A two-helix minibinder against a LuxR-type protein from Candidatus Aquicultor

The starting design is a 71-residue minibinder that lays two helices against a largely helical surface of its target, an HTH luxR-type domain-containing protein from Candidatus Aquicultor. All structures and binding effects described here are computed, not measured.

The target sequence is: MRIQELTLAKERSRIAKEILSVVMKADICDELLRQITAPDNLEELTSKEKKILALMARGYTNEEIANELWIGLKTVKTHVSNILRKLGQRNRVQAVMCALKRGLVEIGSE

The starting binder sequence is: SNEDEEEFRRELEKIFAAKDKKMVRLLEEKRKEGKLSKEEAEELLKKYREIFRRFKIALVNMYKHQVRALQ

The predicted pose of the binder on its target:
């Protein structure tokens, strides 16, 4: 096995572990039940933020979003930060769950 | 690789199987407390299983995009 192949395999494992850890630790069931019984007072997303959120839900990285929308990477990072704040979510994984719950994005609906 | 993606999917299924079992338990608790009818609990379970299904698709897509970015 080549050294490059071992390095890429380690990085794929790191990516997988990071995503799985966030999902495992998240109180998804409790959050979903809690949101049924609580009022929604969240700040509305702008049109640009809705477009970026949809790309996030499709799995796009910030670099891919920047390329897709023809904007700077720093601008994307600012928009993502604002989206997280407005949704009240701590990370991208939880923001996507929130977006699906609230019907803000469409994934697997055909 | 395709094998690594399949392993990621299998790990997700294990996590969401546990999440599904917890959701069933929590909805049953609400029903026993009189906070949900049987029909309401069934409709919420259908809704949350659909959210889980779509969320798994989104998570697989996140994995795939981040792996592609390694190139």
């Amino acid at each position: 096995m080549r050294i490059q192949e071992l390095t890429l395999a380690k990085e794929r494992s790191r990516i997988a572990k990071e995503i799985l850890s966030v999902v495992m630790k998240a109180d998804i069931c409790d959050e979903l039940l809690r949101q049924i019984t609580a009022p929604d007072n969240l700040e509305e997303l702008t049109s640009k933020e809705k477009k970026i959120l949809a790309l996030m839900a499709r799995g796009y990285t910030n670099e891919e979003i920047a390329n897709e929308l023809w904007i700077g990477l720093k601008t994307v990072k600012t928009h993502v930060s604002n989206i997280l704040r407005k949704l009240g979510q701590r990370n991208r994984v939880q923001a996507v769950m929130c977006a699906l719950k609230r019907g803000l994005v469409e994934i697997g609906s055909e | 690789s395709n094998e690594d993606e399949e392993e990621f999917r299998r790990e997700l299924e294990k996590i969401f199987a546990a999440k599904d079992k917890k959701m069933v338990r929590l909805l049953e608790e609400k029903r026993k407390e009189g906070k949900l009818s049987k029909e309401e609990a069934e409709e919420l379970l259908k809704k949350y299983r659909e959210i889980f299904r779509r969320f798994k698709i989104a998570l697989v897509n996140m994995y795939k995009h981040q792996v592609r970015a390694l190139q």

The binder's first helix runs along the target from Arg12 to Leu33, covering a hydrophobic stretch that includes Leu20 and Val23. The second helix returns past target Leu32, crosses the patch formed by Val93, Val96, Met97 and Leu100, and ends near Tyr60 and Ile15. Each mutant is made from, and compared with, the current lead, which is initially this design.

Phe55Val, in the second helix, gives a poorer predicted binder. The phenylalanine ring lies against target Ile28, Val93, Val96, Met97 and Leu100, whereas valine reaches only Met97 and Leu100. A short, branched side chain probably cannot span this hydrophobic site, and the mutation is dropped.

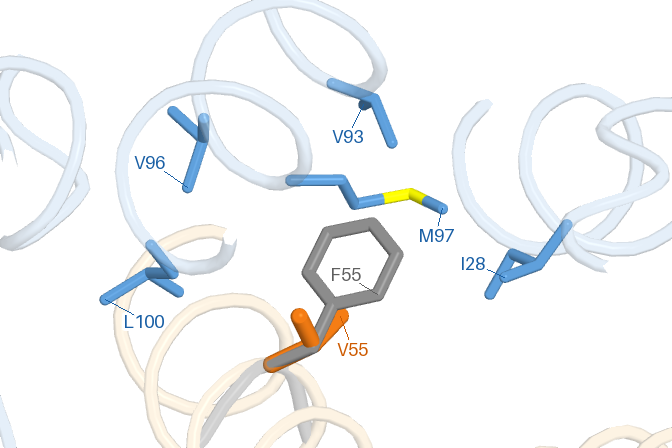
Phe55Val, with the old side chain in gray, the new one in orange, and target Ile28, Val93, Val96, Met97 and Leu100 in blue. The close-ups each come from a single predicted structure, whose polar contacts are dashed; the text follows the consensus of the predictions, so the two can differ.

The Phe8Met mutant is a comparable predicted binder and is not kept. Methionine takes over the ring's contacts with target Ala16, Ile19 and Leu20, suggesting that this first-helix position does not depend on aromaticity.

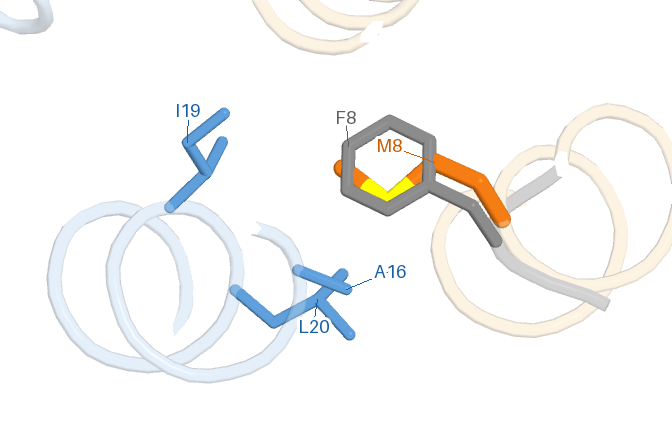
Phe8Met beside target Ala16, Ile19 and Leu20.

With Arg53Tyr, the design is neither a better nor a poorer predicted binder. Arginine hydrogen-bonds from the second helix to the backbone of target Gly108, while tyrosine finds no lasting partner. That bond, close to the target's chain end, appears to contribute little. Arg53 stays.

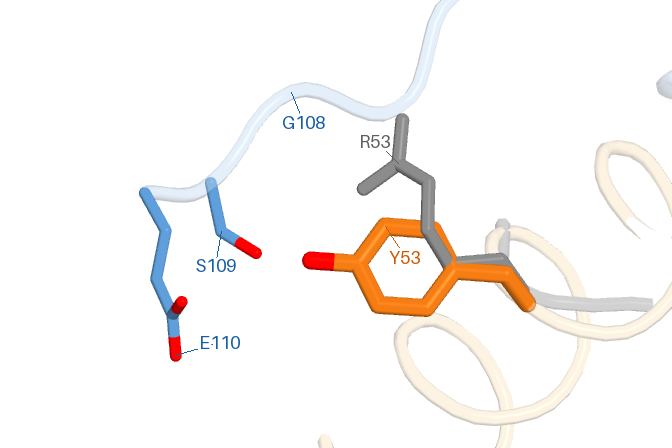
Arg53Tyr near target Gly108, Ser109 and Glu110.

Val67Gln yields a poorer predicted binder and is discarded. Both side chains rest against target Arg12 near the end of the second helix, so the contacts do not explain the loss. Valine may simply be a better match for the aliphatic part of the arginine than a polar amide is.

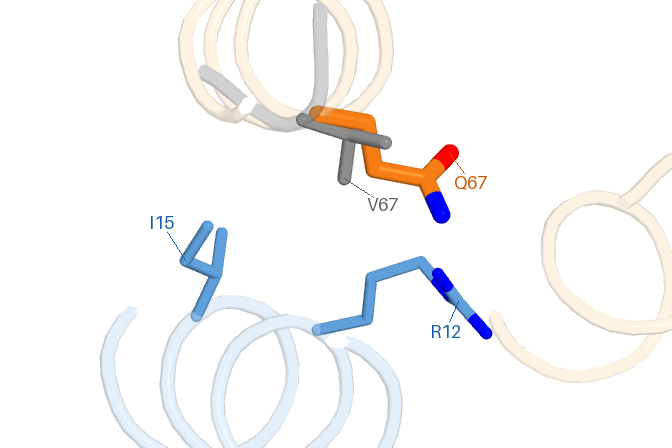
Val67Gln with target Arg12 and Ile15.

The Met62Ala mutant is a poorer predicted binder. Methionine extends from the second helix onto target Arg92, Val93 and Val96, but alanine only grazes Ile19, Arg58 and Gly59. Binder Arg54 also stops packing against target Ile107. The truncation probably leaves hydrophobic surface uncovered, and Met62 is retained.

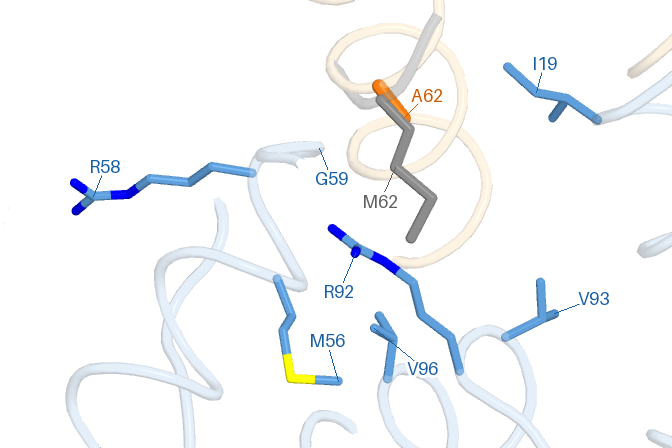
Met62Ala among target Ile19, Arg58, Gly59, Arg92, Val93 and Val96.

Lys19Trp, in the first helix, makes a better predicted binder and becomes the current lead. Lysine donates hydrogen bonds to the backbone of target Val23, Met24 and Ala26; tryptophan instead lies against Val23, Ile28 and Cys29. Burying a broad ring on these nonpolar residues plausibly gains more than bonds for which water competes. Nearby, binder Ile15 shifts from target Leu20 to Val23, binder Phe16 leaves Val23, and binder Lys22 gains a salt bridge to target Asp27.

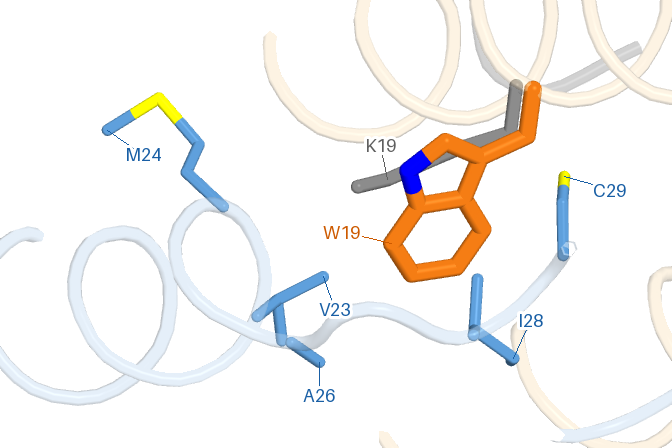
Lys19Trp beside target Val23, Met24, Ala26, Ile28 and Cys29.

Introducing His65Tyr produces a far poorer predicted binder. Late in the second helix, histidine fits against target Gly59, Tyr60 and Glu64 and hydrogen-bonds to the glutamate. Tyrosine keeps only the contact with Tyr60, perhaps because its longer ring cannot settle against the loop while presenting a donor to Glu64. The current lead is unchanged.

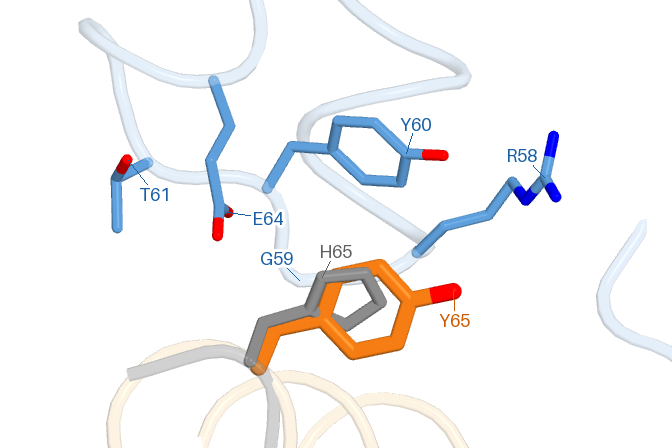
His65Tyr with target Arg58, Gly59, Tyr60, Thr61 and Glu64.

The Arg54Ile mutant is a much poorer predicted binder and is set aside. In the current lead, this second-helix arginine leans on target Leu100 and Ile107, and isoleucine does the same, leaving the large loss unexplained by the contacts. Branching near the backbone or the absence of a polar tip could be responsible.

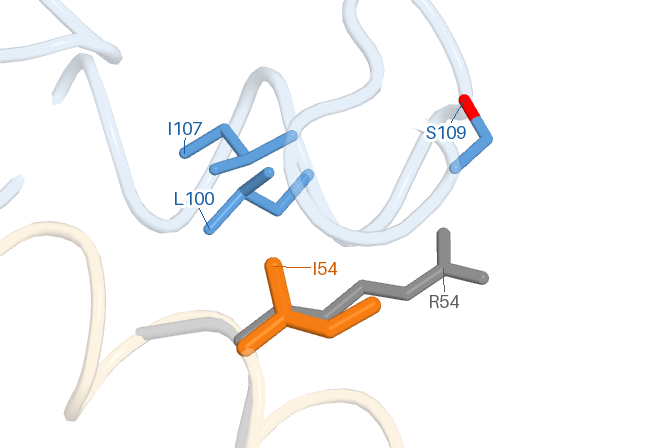
Arg54Ile near target Leu100, Ile107 and Ser109.

Lys47Arg gives an essentially equivalent predicted binder and is not carried forward. Neither side chain engages the target consistently from this second-helix position, and the exchange preserves the positive charge.

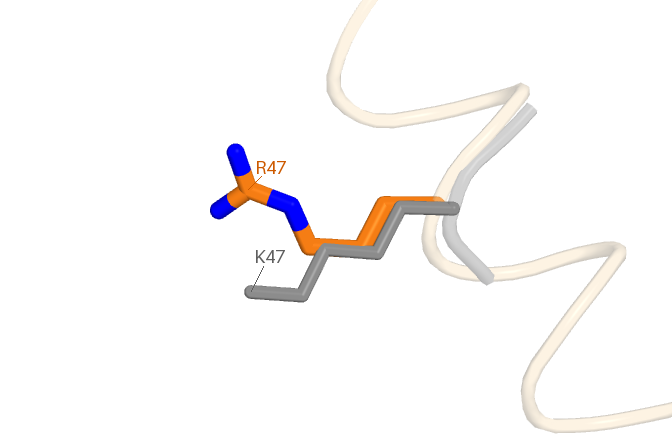
Lys47Arg, with no target residue near enough to be shown.

His65Arg results in a far poorer predicted binder. Arginine retains the contacts with target Gly59, Tyr60 and Glu64 and replaces the hydrogen bond with a salt bridge, although binder Phe55 loses touch with target Ile28. These changes hardly account for so large a decline. As with tyrosine, the site may prefer the compact histidine ring, which is kept.

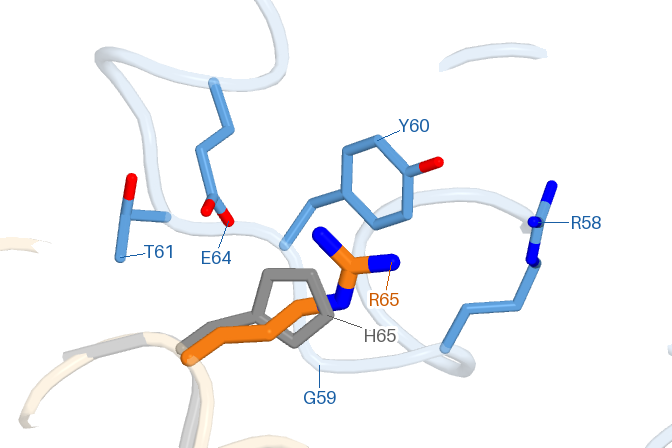
His65Arg beside target Gly59, Tyr60 and Glu64.

The double mutant Met23Val with His65Ser is a much poorer predicted binder. In the first helix, Met23 covers target Cys29, Leu32 and Leu33, while valine meets only Leu32. Serine gives up histidine's hold on target Gly59, Tyr60 and Glu64. Binder Lys22 also loses its salt bridges to target Asp27 and Asp30, though binder Leu26 and Leu27 move onto target Leu32. Both shortened side chains may contribute, but their effects cannot be separated, and neither is adopted.

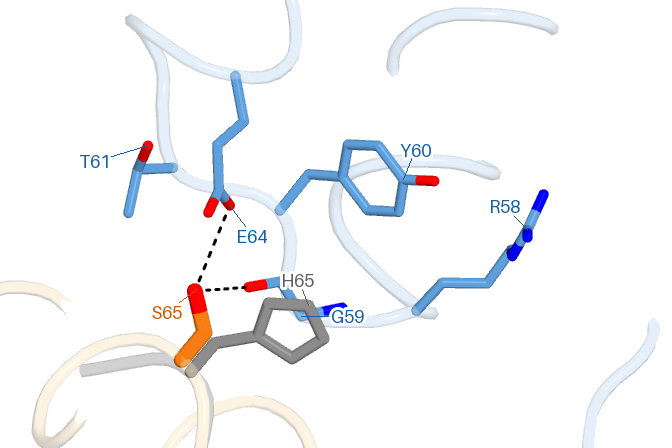
His65Ser from the double mutant, with target Gly59, Tyr60 and Glu64.

Combining Ile51Trp and Ala58Trp in the second helix makes a far poorer predicted binder. Ile51 touches target Lys101, and tryptophan adds Ile28, Leu32 and Met97. Ala58 only brushes target Ala57, Val96 and Ile107, whereas tryptophan presses against them and hydrogen-bonds to the Ala57 backbone. However, binder Arg54 and Phe55 both lose target Leu100, and Phe55 also loses Val96. The added bulk may push neighbouring side chains off the hydrophobic patch, and the pair is rejected.

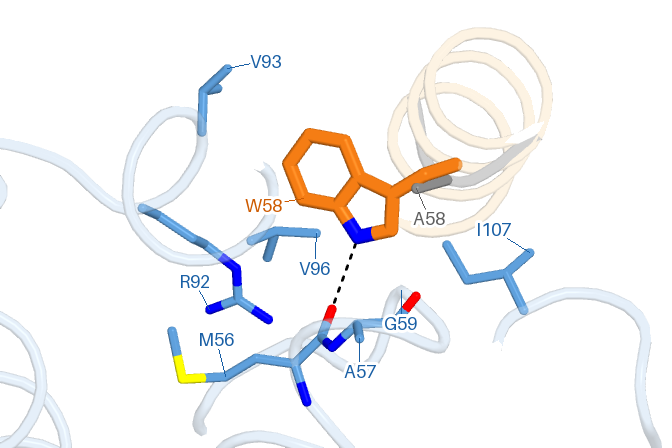
Ala58Trp from the double mutant, among target residues including Ala57, Val96 and Ile107.

With Arg54Gln, the design is a better predicted binder, and this mutant becomes the current lead, with Trp19 retained. Glutamine preserves the packing against target Leu100 and Ile107 and hydrogen-bonds to the Ile107 backbone, a bond that arginine makes in the starting design but not in the Trp19 background. Together with the isoleucine result, this suggests that the position suits an unbranched stem with a polar end able to meet the target's main chain.

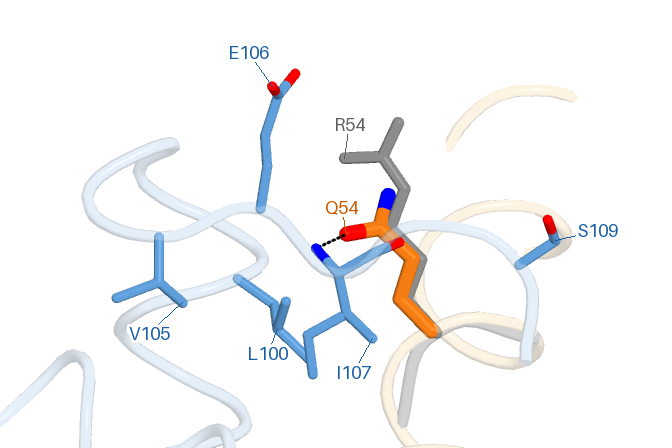
Arg54Gln with target Leu100, Val105, Glu106, Ile107 and Ser109.

Leu26Glu together with Leu27Lys leaves a similar predicted binder, so the current lead stands. Glutamate gives up leucine's contacts with target Cys29 and Leu33 and brings a like charge close to Asp30, while position 27 skims target Leu33 before and after. Binder Lys22 loses its bridge to target Asp27, and binder Met23 loses target Cys29 and Leu32. The contacts do not explain why this costs so little, although this end of the first helix may be forgiving.

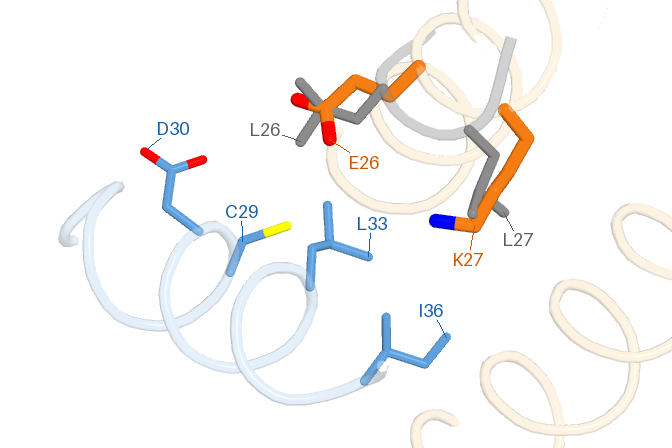
Leu26Glu and Leu27Lys near target Cys29, Asp30, Leu33 and Ile36.

The Leu44Val mutant is a poorer predicted binder and is dropped. Leucine reaches target Ile36 from early in the second helix, but valine has no stable contact, and binder Tyr48 loses its hydrogen bond to the backbone of target Leu32. The longer side chain probably helps to seat this edge of the interface.

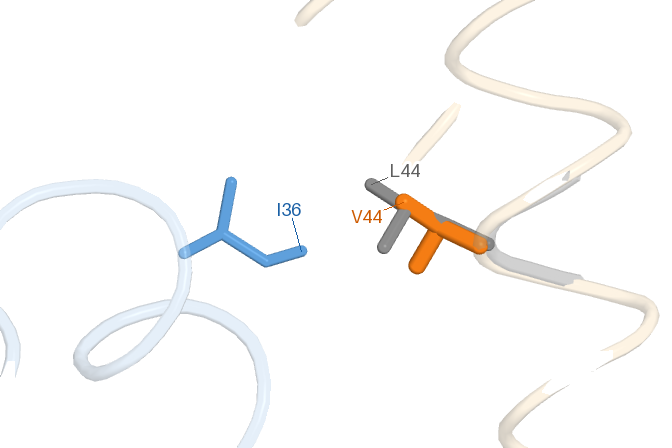
Leu44Val beside target Ile36.

Ala17Glu and Phe55Met together give a better predicted binder, and both enter the current lead. Position 17, in the first helix, has no persistent target contact as either residue. At position 55, the ring in the preceding lead touches target Val93, Met97 and Leu100; methionine leaves Val93 and adds Ile28 and Lys101. Binder Leu12 also gains target Val23. A long, flexible side chain may follow this site as valine cannot, but Glu17 could act through charge or helix stability, so the gain belongs to the pair.

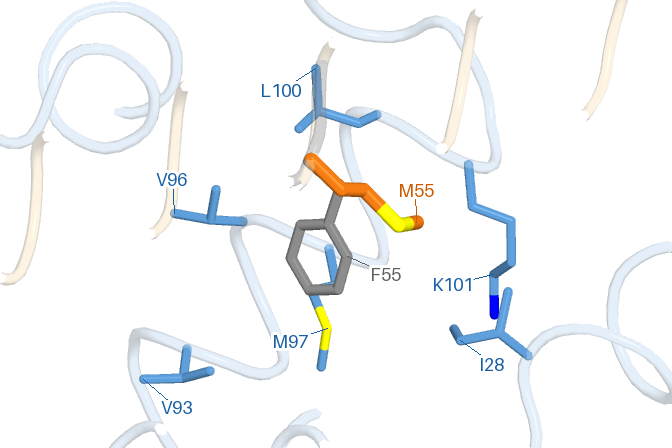
Phe55Met from the double mutant, with target Ile28, Val93, Val96, Met97, Leu100 and Lys101.

After Lys22Arg, the design is about as good a predicted binder as before. Arginine keeps lysine's contact with target Cys29 and its salt bridge to Asp30, but not the bridge to Asp27. Either cation seems to serve at this first-helix position, and lysine remains.

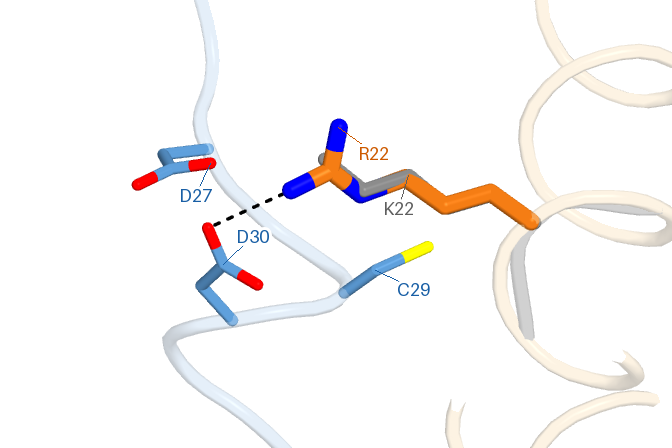
Lys22Arg near target Asp27, Cys29 and Asp30.

Pairing Leu12Asn with Ile15Ala produces a poorer predicted binder, which is not kept. In the first helix, Leu12 covers target Leu20 and Val23, and Ile15 covers target Val23 and Met24; their replacements make only glancing contact. Binder Phe16 picks up target Val23 and binder Leu59 picks up target Ile19, apparently without compensating. Lost hydrophobic burial is the likely cause, though the share of each mutation is unknown.

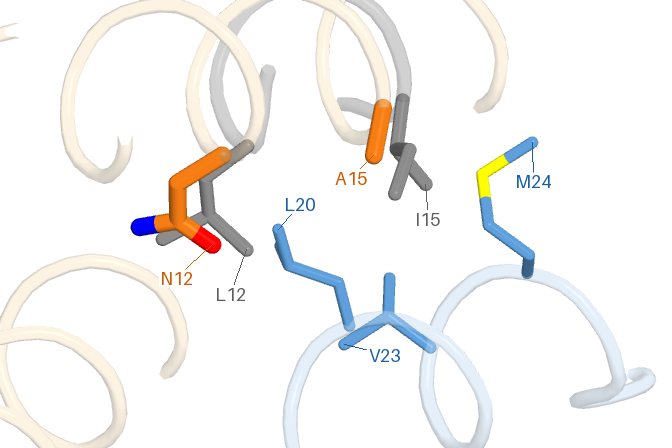
Leu12Asn and Ile15Ala beside target Leu20, Val23 and Met24.

The best design overall carries Ala17Glu, Lys19Trp, Arg54Gln and Phe55Met. It is a far better predicted binder than the starting design, and its interface is modelled with confidence.

Its sequence is: SNEDEEEFRRELEKIFEAWDKKMVRLLEEKRKEGKLSKEEAEELLKKYREIFRQMKIALVNMYKHQVRALQ

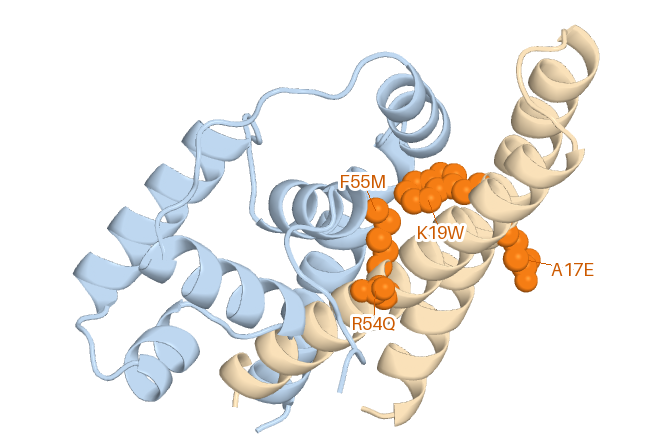
The final complex, with the target in pale blue, the binder in pale orange, and side chains that differ from the start as orange spheres.

For this target, the predictions favor an extended hydrophobic face with precisely placed polar groups. On the binder's first helix, that means tryptophan at 19 against target Val23, Ile28 and Cys29, phenylalanine or methionine at 8, and sizeable aliphatic residues at 12 and 15, judged as a pair. Lysine or arginine fits at 22, opposite target Asp30. On the second helix, they favor leucine at 44, methionine at 62, valine at 67 and a long hydrophobic side chain at 55, where methionine does best in the company of Glu17. The preferred polar residues are glutamine at 54, bonding to the backbone of target Ile107, and histidine at 65, bonding to target Glu64.

The predictions disfavor shortening the binder's hydrophobic side chains at 44, 55 or 62, placing isoleucine at 54 or glutamine at 67, and putting tryptophans at both 51 and 58. They also argue against replacing His65, even with a residue that offers a salt bridge. Added contacts appear useful only when the side chain fits its site and leaves the surrounding interface well seated.